# Mutating a minibinder against a tautomerase domain protein

Our target was a 4-oxalocrotonate tautomerase domain-containing protein from a Clostridiaceae bacterium.

Target sequence: MPVITIKSKDSERKPELQKFAEEISIKTGIAVSRIQVIAEYYSAEDFFTNNVHAIISISISEKNDKNTIQELMQACASIAAKHFSVEENQIAVTAYPVGTGYLFVNNHFI

Starting minibinder: SELERVLEDNGALKVDDLTFLMYENPDGSMSYVIGFRKSGEPYFFATKAEYLREAERLIREVERRRAQ

Predicted complex (target, then binder):
Amino acid sequence: MPVITIKSKDSERKPELQKFAEEISIKTGIAVSRIQVIAEYYSAEDFFTNNVHAIISISISEKNDKNTIQELMQACASIAAKHFSVEENQIAVTAYPVGTGYLFVNNHFI
Amino acid sequence: SELERVLEDNGALKVDDLTFLMYENPDGSMSYVIGFRKSGEPYFFATKAEYLREAERLIREVERRRAQ
């Protein structure tokens, strides 16, 4: 269950989160029902970056191999760039692999 | 059908550059989607029956091309 957190300065241009998840799902083959997307918007004084429009954090099970995780990271950068109308190199993405047994969903540790 | 079972169980199936999706929207309605991983607009189907028929057709076409 990937959890995608999109962090950006509060502005008029905001991603449509369900559409973002659908586009991720199409690119990666991950079911939409397994994707969570959260947007966090910061005031200007709480968001400082150099040539980065948005910072995306991905929480994802370590059971996924590195290639799968990296494909998801690239999809996030590409799709976020489209939603914000910016270049892909203005999106930074960090993945945080979650150890087996440290994700609790549907009443199960996975 | 086998395809129907896979999509009901997993919500997604990836075949070459195609992604087949079946999922519930927040309002309780269902979405039936054939998407393209590289480029192209996704196709949304109004009914499950139309969706499964077209998905099976496309999967058979992919399998036919692989056999060549």

Every structure, and every verdict on whether binding rose, fell or held, was computed rather than measured.

## A12T+L21Y+Y23K

The first mutant carried A12T+L21Y+Y23K, and what followed was a large loss of predicted binding. All three positions lay on binder strands: A12 had rested against target A31, L21 against target S25, and Y23 had hydrogen-bonded to target E22 while packing against E22 and V32. The mutant could not be placed reliably on the target, so we could not see which change did the damage.

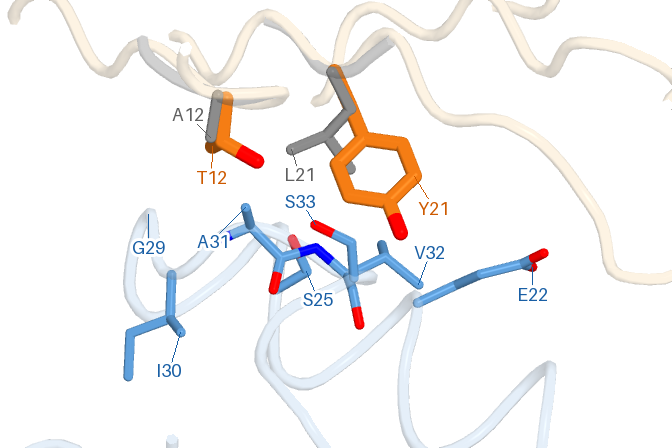
L21Y and A12T, overlaid on the earlier pose near target S25 and A31, with old side chains gray, new ones orange and target residues blue. Only one of the repeated predictions is pictured each time, with dashes for its possible hydrogen bonds; the discussion ignores those that don't recur across predictions.

## L21E+Y23E+P42F

With L21E+Y23E+P42F, predicted binding came out far weaker than for the starting design. No trustworthy pose emerged. Glutamates at binder positions 21 and 23 would have brought negative charge near target E22, making repulsion a plausible cause, though the loss of binder P42's fit against target I26 may also have mattered.

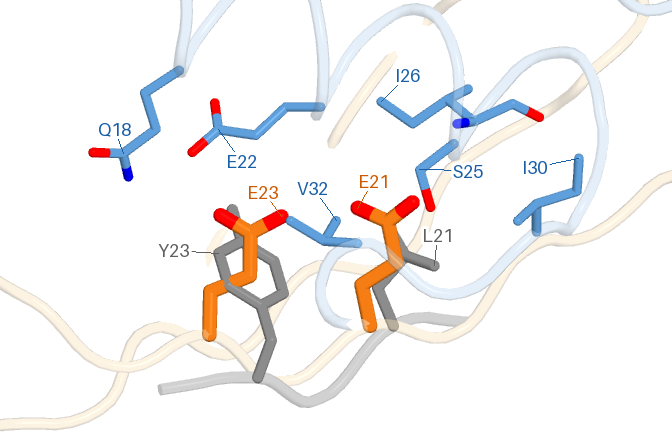
Y23E and L21E, overlaid on the earlier pose near target E22, S25 and V32.

## N10R+L21K+R37M

Given N10R+L21K+R37M, the model expected greatly diminished binding. Binder N10, in the first helix, had only grazed target A31, but the binder's loop residue R37 had hydrogen-bonded to the backbone of target K27. A methionine side chain could not supply that bond, and lysine put a charge where leucine had met target S25. Without a dependable pose, both remained suspects.

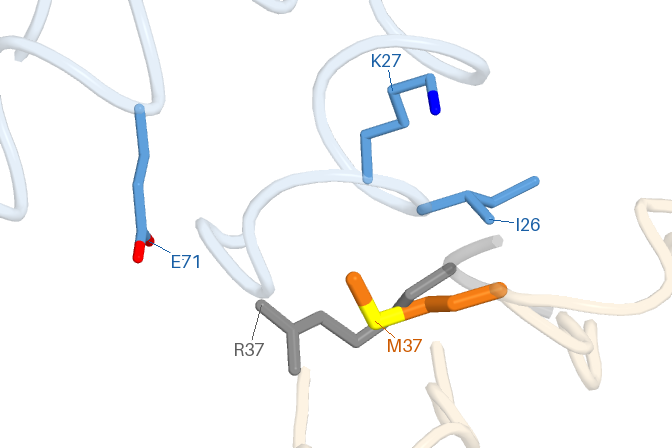
R37M, overlaid on the earlier pose near target I26, K27 and E71.

## A12G+R37E+P42W

The binder was next changed by A12G+R37E+P42W, and the predicted result was severe impairment. Glycine removed the methyl group that had met target A31, glutamate reversed the charge beside target K27, and tryptophan added bulk by target I26. Any of these might explain why no convincing complex was found.

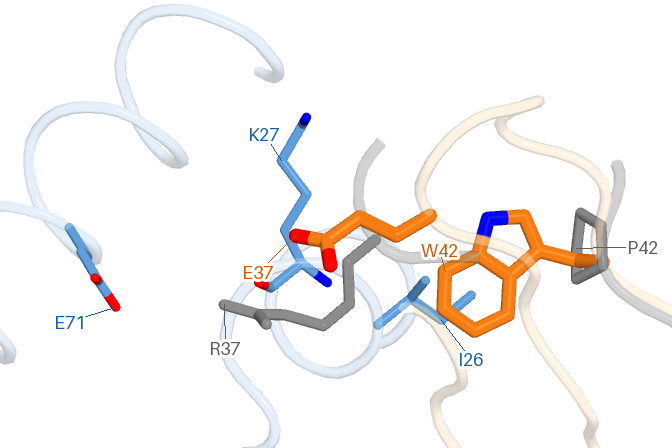
R37E and P42W, overlaid on the earlier pose near target I26 and K27.

## N25A+P26M+F36Y

With N25A+P26M+F36Y, computed binding came out much weaker than at the start. Binder N25 had hydrogen-bonded to target Q18, which also met the adjoining loop's P26, while binder F36 had just brushed target I26. Losing the hold on Q18 was one possible cause, but the new pose was too uncertain to tell.

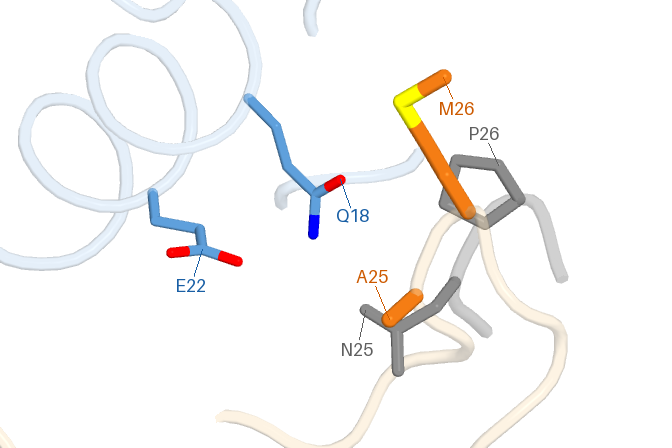
N25A and P26M near target Q18 and E22.

## V6I+A46D+R66N

Given V6I+A46D+R66N, the model expected essentially unaltered binding. These positions, in the binder's helices and a loop, had no lasting contact with the target before or after, which probably explained the tolerance. The starting sequence remained the best design so far.

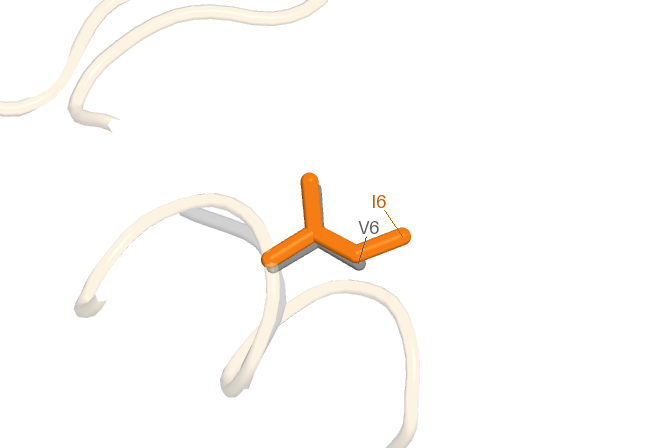
V6I, with no target residue near enough to be drawn.

## K14R+T19D+P26L

Then came K14R+T19D+P26L, and predicted binding fell steeply. Binder T19 had packed against target I26 and hydrogen-bonded to its backbone. Aspartate, lacking threonine's hydroxyl and methyl, seemed poorly suited to either job. But binder P26, against target Q18, and binder K14, lightly touching target T28 and G29, changed too, and no reliable pose helped divide the blame.

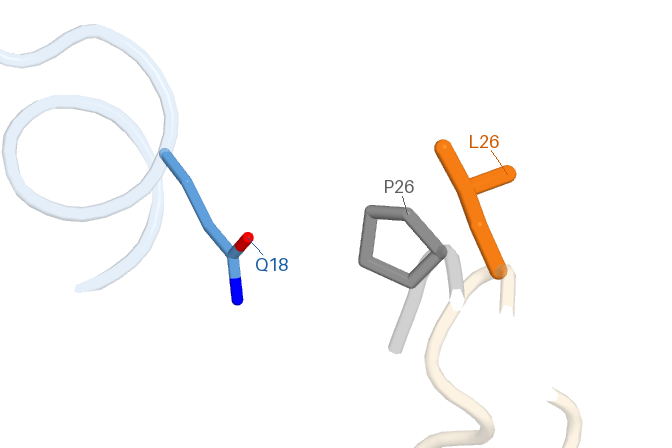
P26L, overlaid on the earlier pose near target Q18.

## F36A

With F36A alone, predicted binding came out weaker than for the best design so far. On the binder's third strand, phenylalanine and alanine alike only skimmed target I26, so the contacts did not explain the loss.

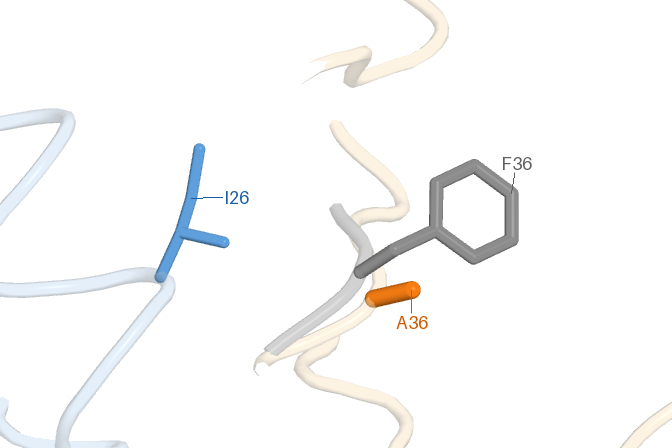
F36A beside target I26.

## G11N+Y23K+P42A

Given G11N+Y23K+P42A, the model expected sharply reduced binding. The binder's loop residue G11 had hardly touched target A31, whereas Y23 had engaged target E22 and V32, and P42 had met target I26. You might have expected lysine to pair with E22, yet neither mutant containing Y23K gave a credible pose.

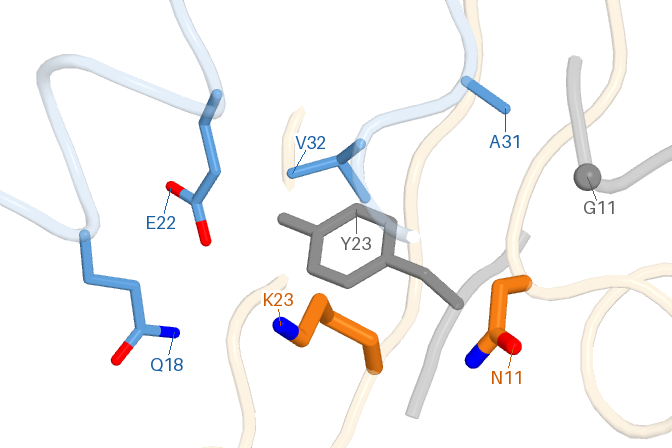
Y23K and G11N near target E22, A31 and V32.

## Y23I

The binder was changed by Y23I alone, and the predicted consequence was impairment. Isoleucine kept a hydrophobic side chain but gave up the aromatic ring and the hydroxyl, and the pose became uncertain. This suggested that the site by target E22 and V32 needed more than hydrophobicity, perhaps tyrosine's reach and its hydrogen bond.

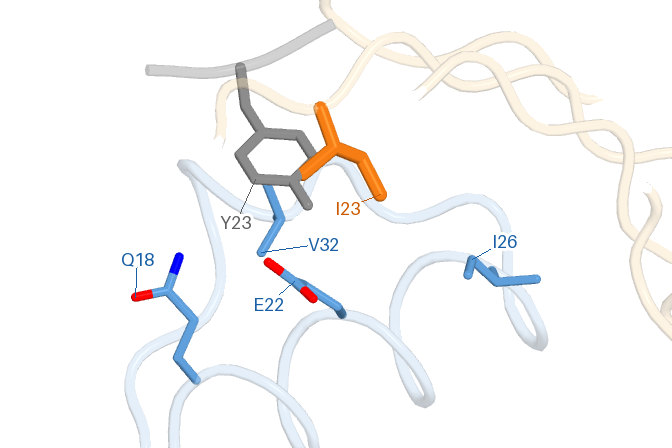
Y23I near target E22, I26 and V32.

## T19L

With T19L, modelled binding came out far weaker than at the start. Leucine could not reproduce threonine's hydrogen bond to the backbone of target I26, and the binder found no convincing placement. Taken with the earlier mutant containing T19D, this pointed to a need for a small hydrogen-bond donor.

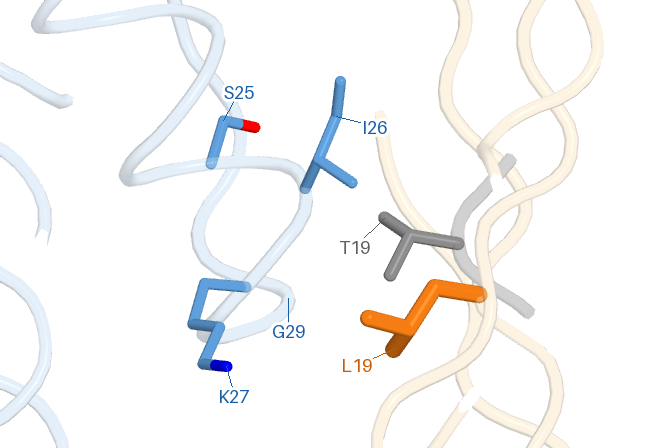
T19L near target S25, I26 and K27.

## V15A+F36A+G40L

Given V15A+F36A+G40L, the model expected improved binding. G40, on the binder's fourth strand, had made no stable contact, but leucine there nestled against target E23, I26, K27 and I79. The isoleucines and the carbon stretches of the charged side chains offered a natural surface for it. That apparently outweighed the loss of binder P42's packing against target I26 and of the bond from binder R37's backbone to target K27.

Binder position 15 stayed off the interface, and F36A, still only grazing target I26, had hurt on its own. G40L was therefore the likeliest contributor, though it was never tested alone. All three mutations were carried forward.

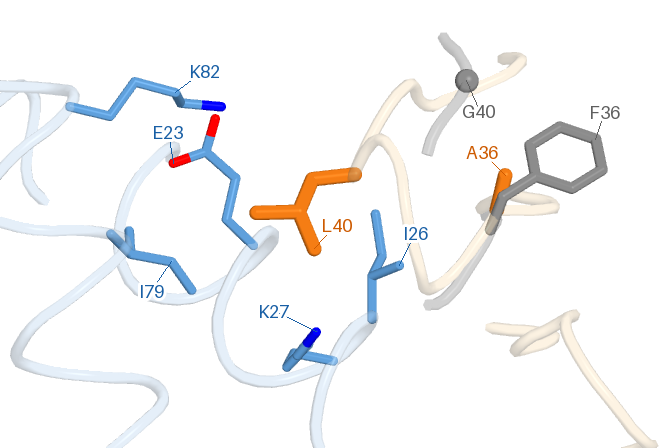
G40L and F36A near target E23, I26, K27 and I79, with the old binder overlaid on the new pose.

## G11W+R37E+L40W

This new binder was changed by G11W+R37E+L40W, and a large predicted impairment followed. Tryptophan may have been too big for the leucine's niche, or for the binder loop near target A31. Glutamate also could not donate arginine's remaining bond to the backbone of target K27. The pose was too doubtful to separate these possibilities.

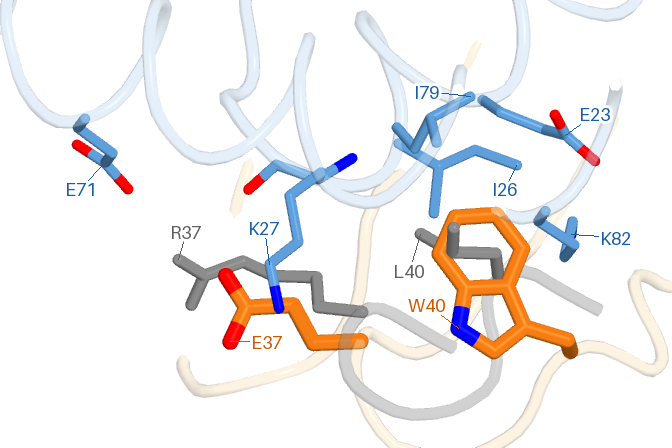
L40W and R37E, overlaid on the earlier pose near target I26, K27 and I79.

## A12I

With A12I, predicted binding came out far weaker than for the best design so far. Alanine had sat against target A31, and with isoleucine no dependable complex appeared. The simplest reading was that this close approach left no room for a larger, branched side chain.

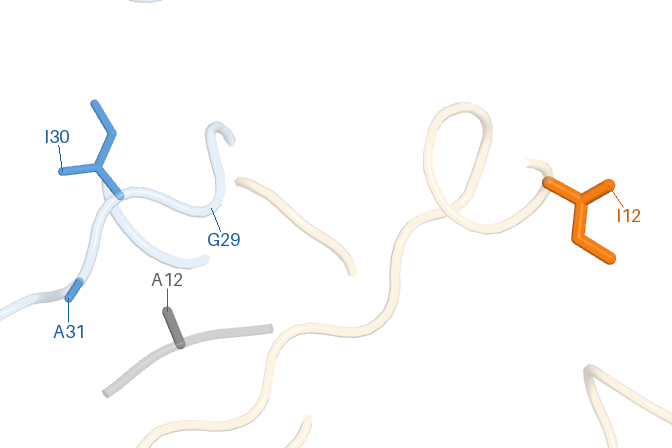
A12I, overlaid on the earlier pose near target G29, I30 and A31.

## L18Y+P42A+R66N

Given L18Y+P42A+R66N, the model expected stronger binding. Binder positions 18 and 66 made no persistent target contact in either form, and A42 brushed target I26 just as the proline by then did. The contacts offered no explanation, but all three mutations joined the best design so far.

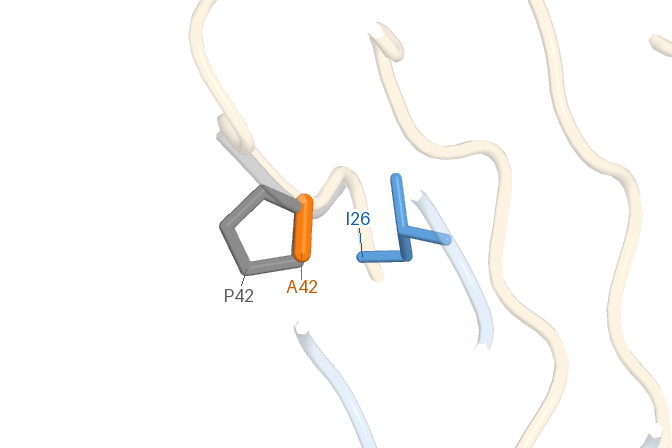
P42A beside target I26.

## L21F+R37A+L40I

The next mutant carried L21F+R37A+L40I, and what followed was a steep predicted decline. Phenylalanine enlarged the residue against target S25, alanine removed the side chain bonded to target K27, and isoleucine moved the branch point of the residue against target I26 and I79. With no reliable pose, even that conservative last swap could be neither blamed nor cleared.

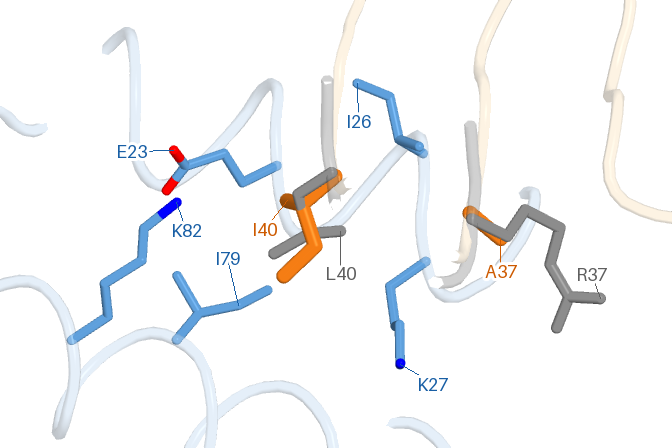
L40I and R37A near target I26, K27 and I79.

## F44H

With F44H, predicted binding came out stronger than for the best design so far. On the binder's fourth strand, phenylalanine had scarcely reached target E22. Histidine hydrogen-bonded to it, and binder V33 now packed against the same glutamate. Keeping a flat ring while adding a donor probably suited the carboxylate. Here the gain belonged to a single mutation, and it was kept.

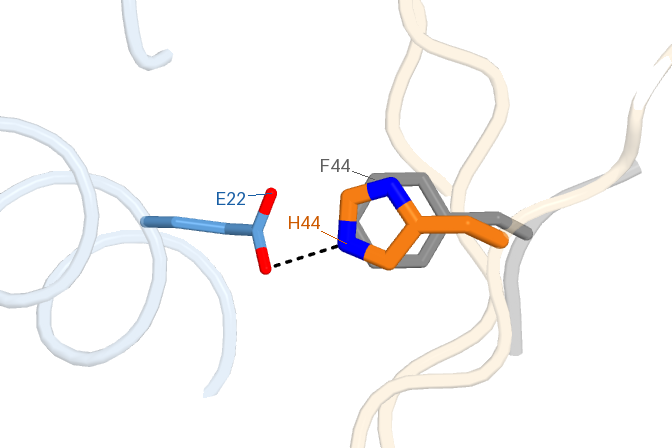
F44H beside target E22.

## A15V+L40G+H44F

Given A15V+L40G+H44F, the model expected greatly diminished binding. Each mutation restored a starting residue. Leucine's packing against target I26, K27 and I79 shrank to glycine's faint touch on I26 and K27, while target E22 lost both the histidine's bond and its contact with binder V33. Binder position 15 remained out of contact, and a new bond from binder K38's backbone to target K27 evidently did not compensate. This supported the value of L40 and H44 without separating their shares.

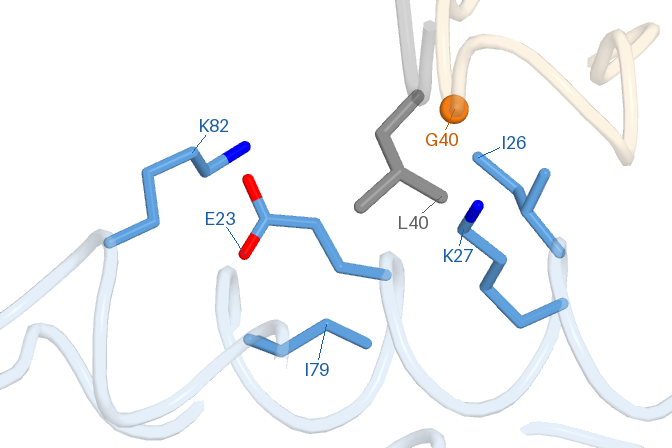
L40G near target I26, K27 and I79.

## K38E+S39T+R60A

The binder was changed by K38E+S39T+R60A, with practically no net effect on predicted binding. None of these positions had held a steady target contact. Afterwards, E38 in the binder's loop grazed target K27, and binder K14 packed against target T28, but neither the opposite charges nor the added packing brought an evident benefit. These mutations were not kept.

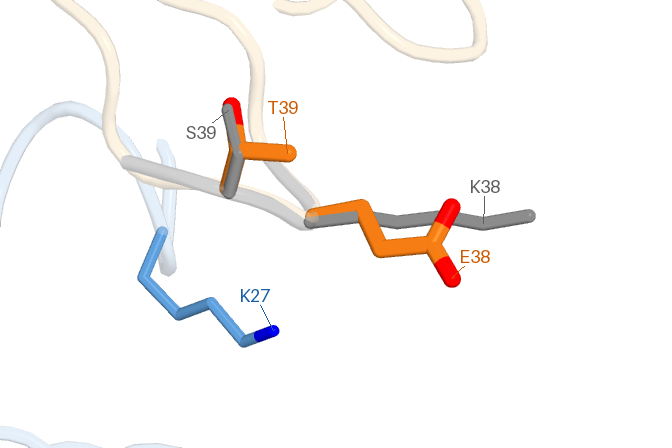
K38E and S39T near target K27.

## V15A+L18Y+F36A+G40L+P42A+F44H+R66N

The best design overall was the one reached with F44H. It carried V15A+L18Y+F36A+G40L+P42A+F44H+R66N, had a confidently modelled interface, and was predicted to bind far better than the start.

Final sequence: SELERVLEDNGALKADDYTFLMYENPDGSMSYVIGARKSLEAYHFATKAEYLREAERLIREVERRNAQ

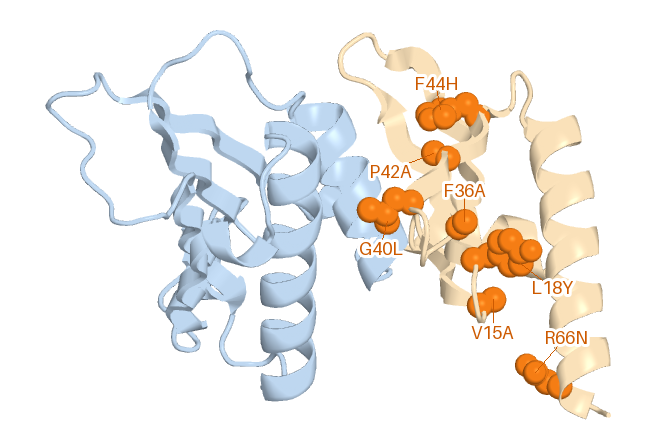
The whole final complex, with the target pale blue, the binder pale orange and side chains that differ from the start as orange spheres.

So what did this target want? The predictions favored binder strands laid against the target helix bearing Q18, E22, S25, I26 and K27, and against the loop that followed. They favored a leucine at binder position 40, covering target I26, K27 and I79. Around target E22 they favored rings able to donate hydrogen bonds, binder Y23 and H44, with V33 packing alongside. Elsewhere they favored small side chains: binder A12 against target A31, and binder T19 bonded to the backbone of target I26.

The final interface also used binder L21 against target S25, and hydrogen bonds from binder N25 to target Q18, binder K14 to target T28, and binder R37 to target K27, with R37's backbone bond present again. Keeping these looked prudent, though they were only ever mutated alongside other positions.

The clearest things to avoid were a bulky, branched residue at binder position 12 and purely aliphatic replacements at 19 and 23. Combined mutants also warned, less directly, against acids at 19, 21, 23 and 37, and against replacing the leucine at 40. In all, the predictions favored preserving the small, close-fitting residues, covering the hydrophobic patch at target I26 and I79, and giving target E22 hydrogen-bond partners.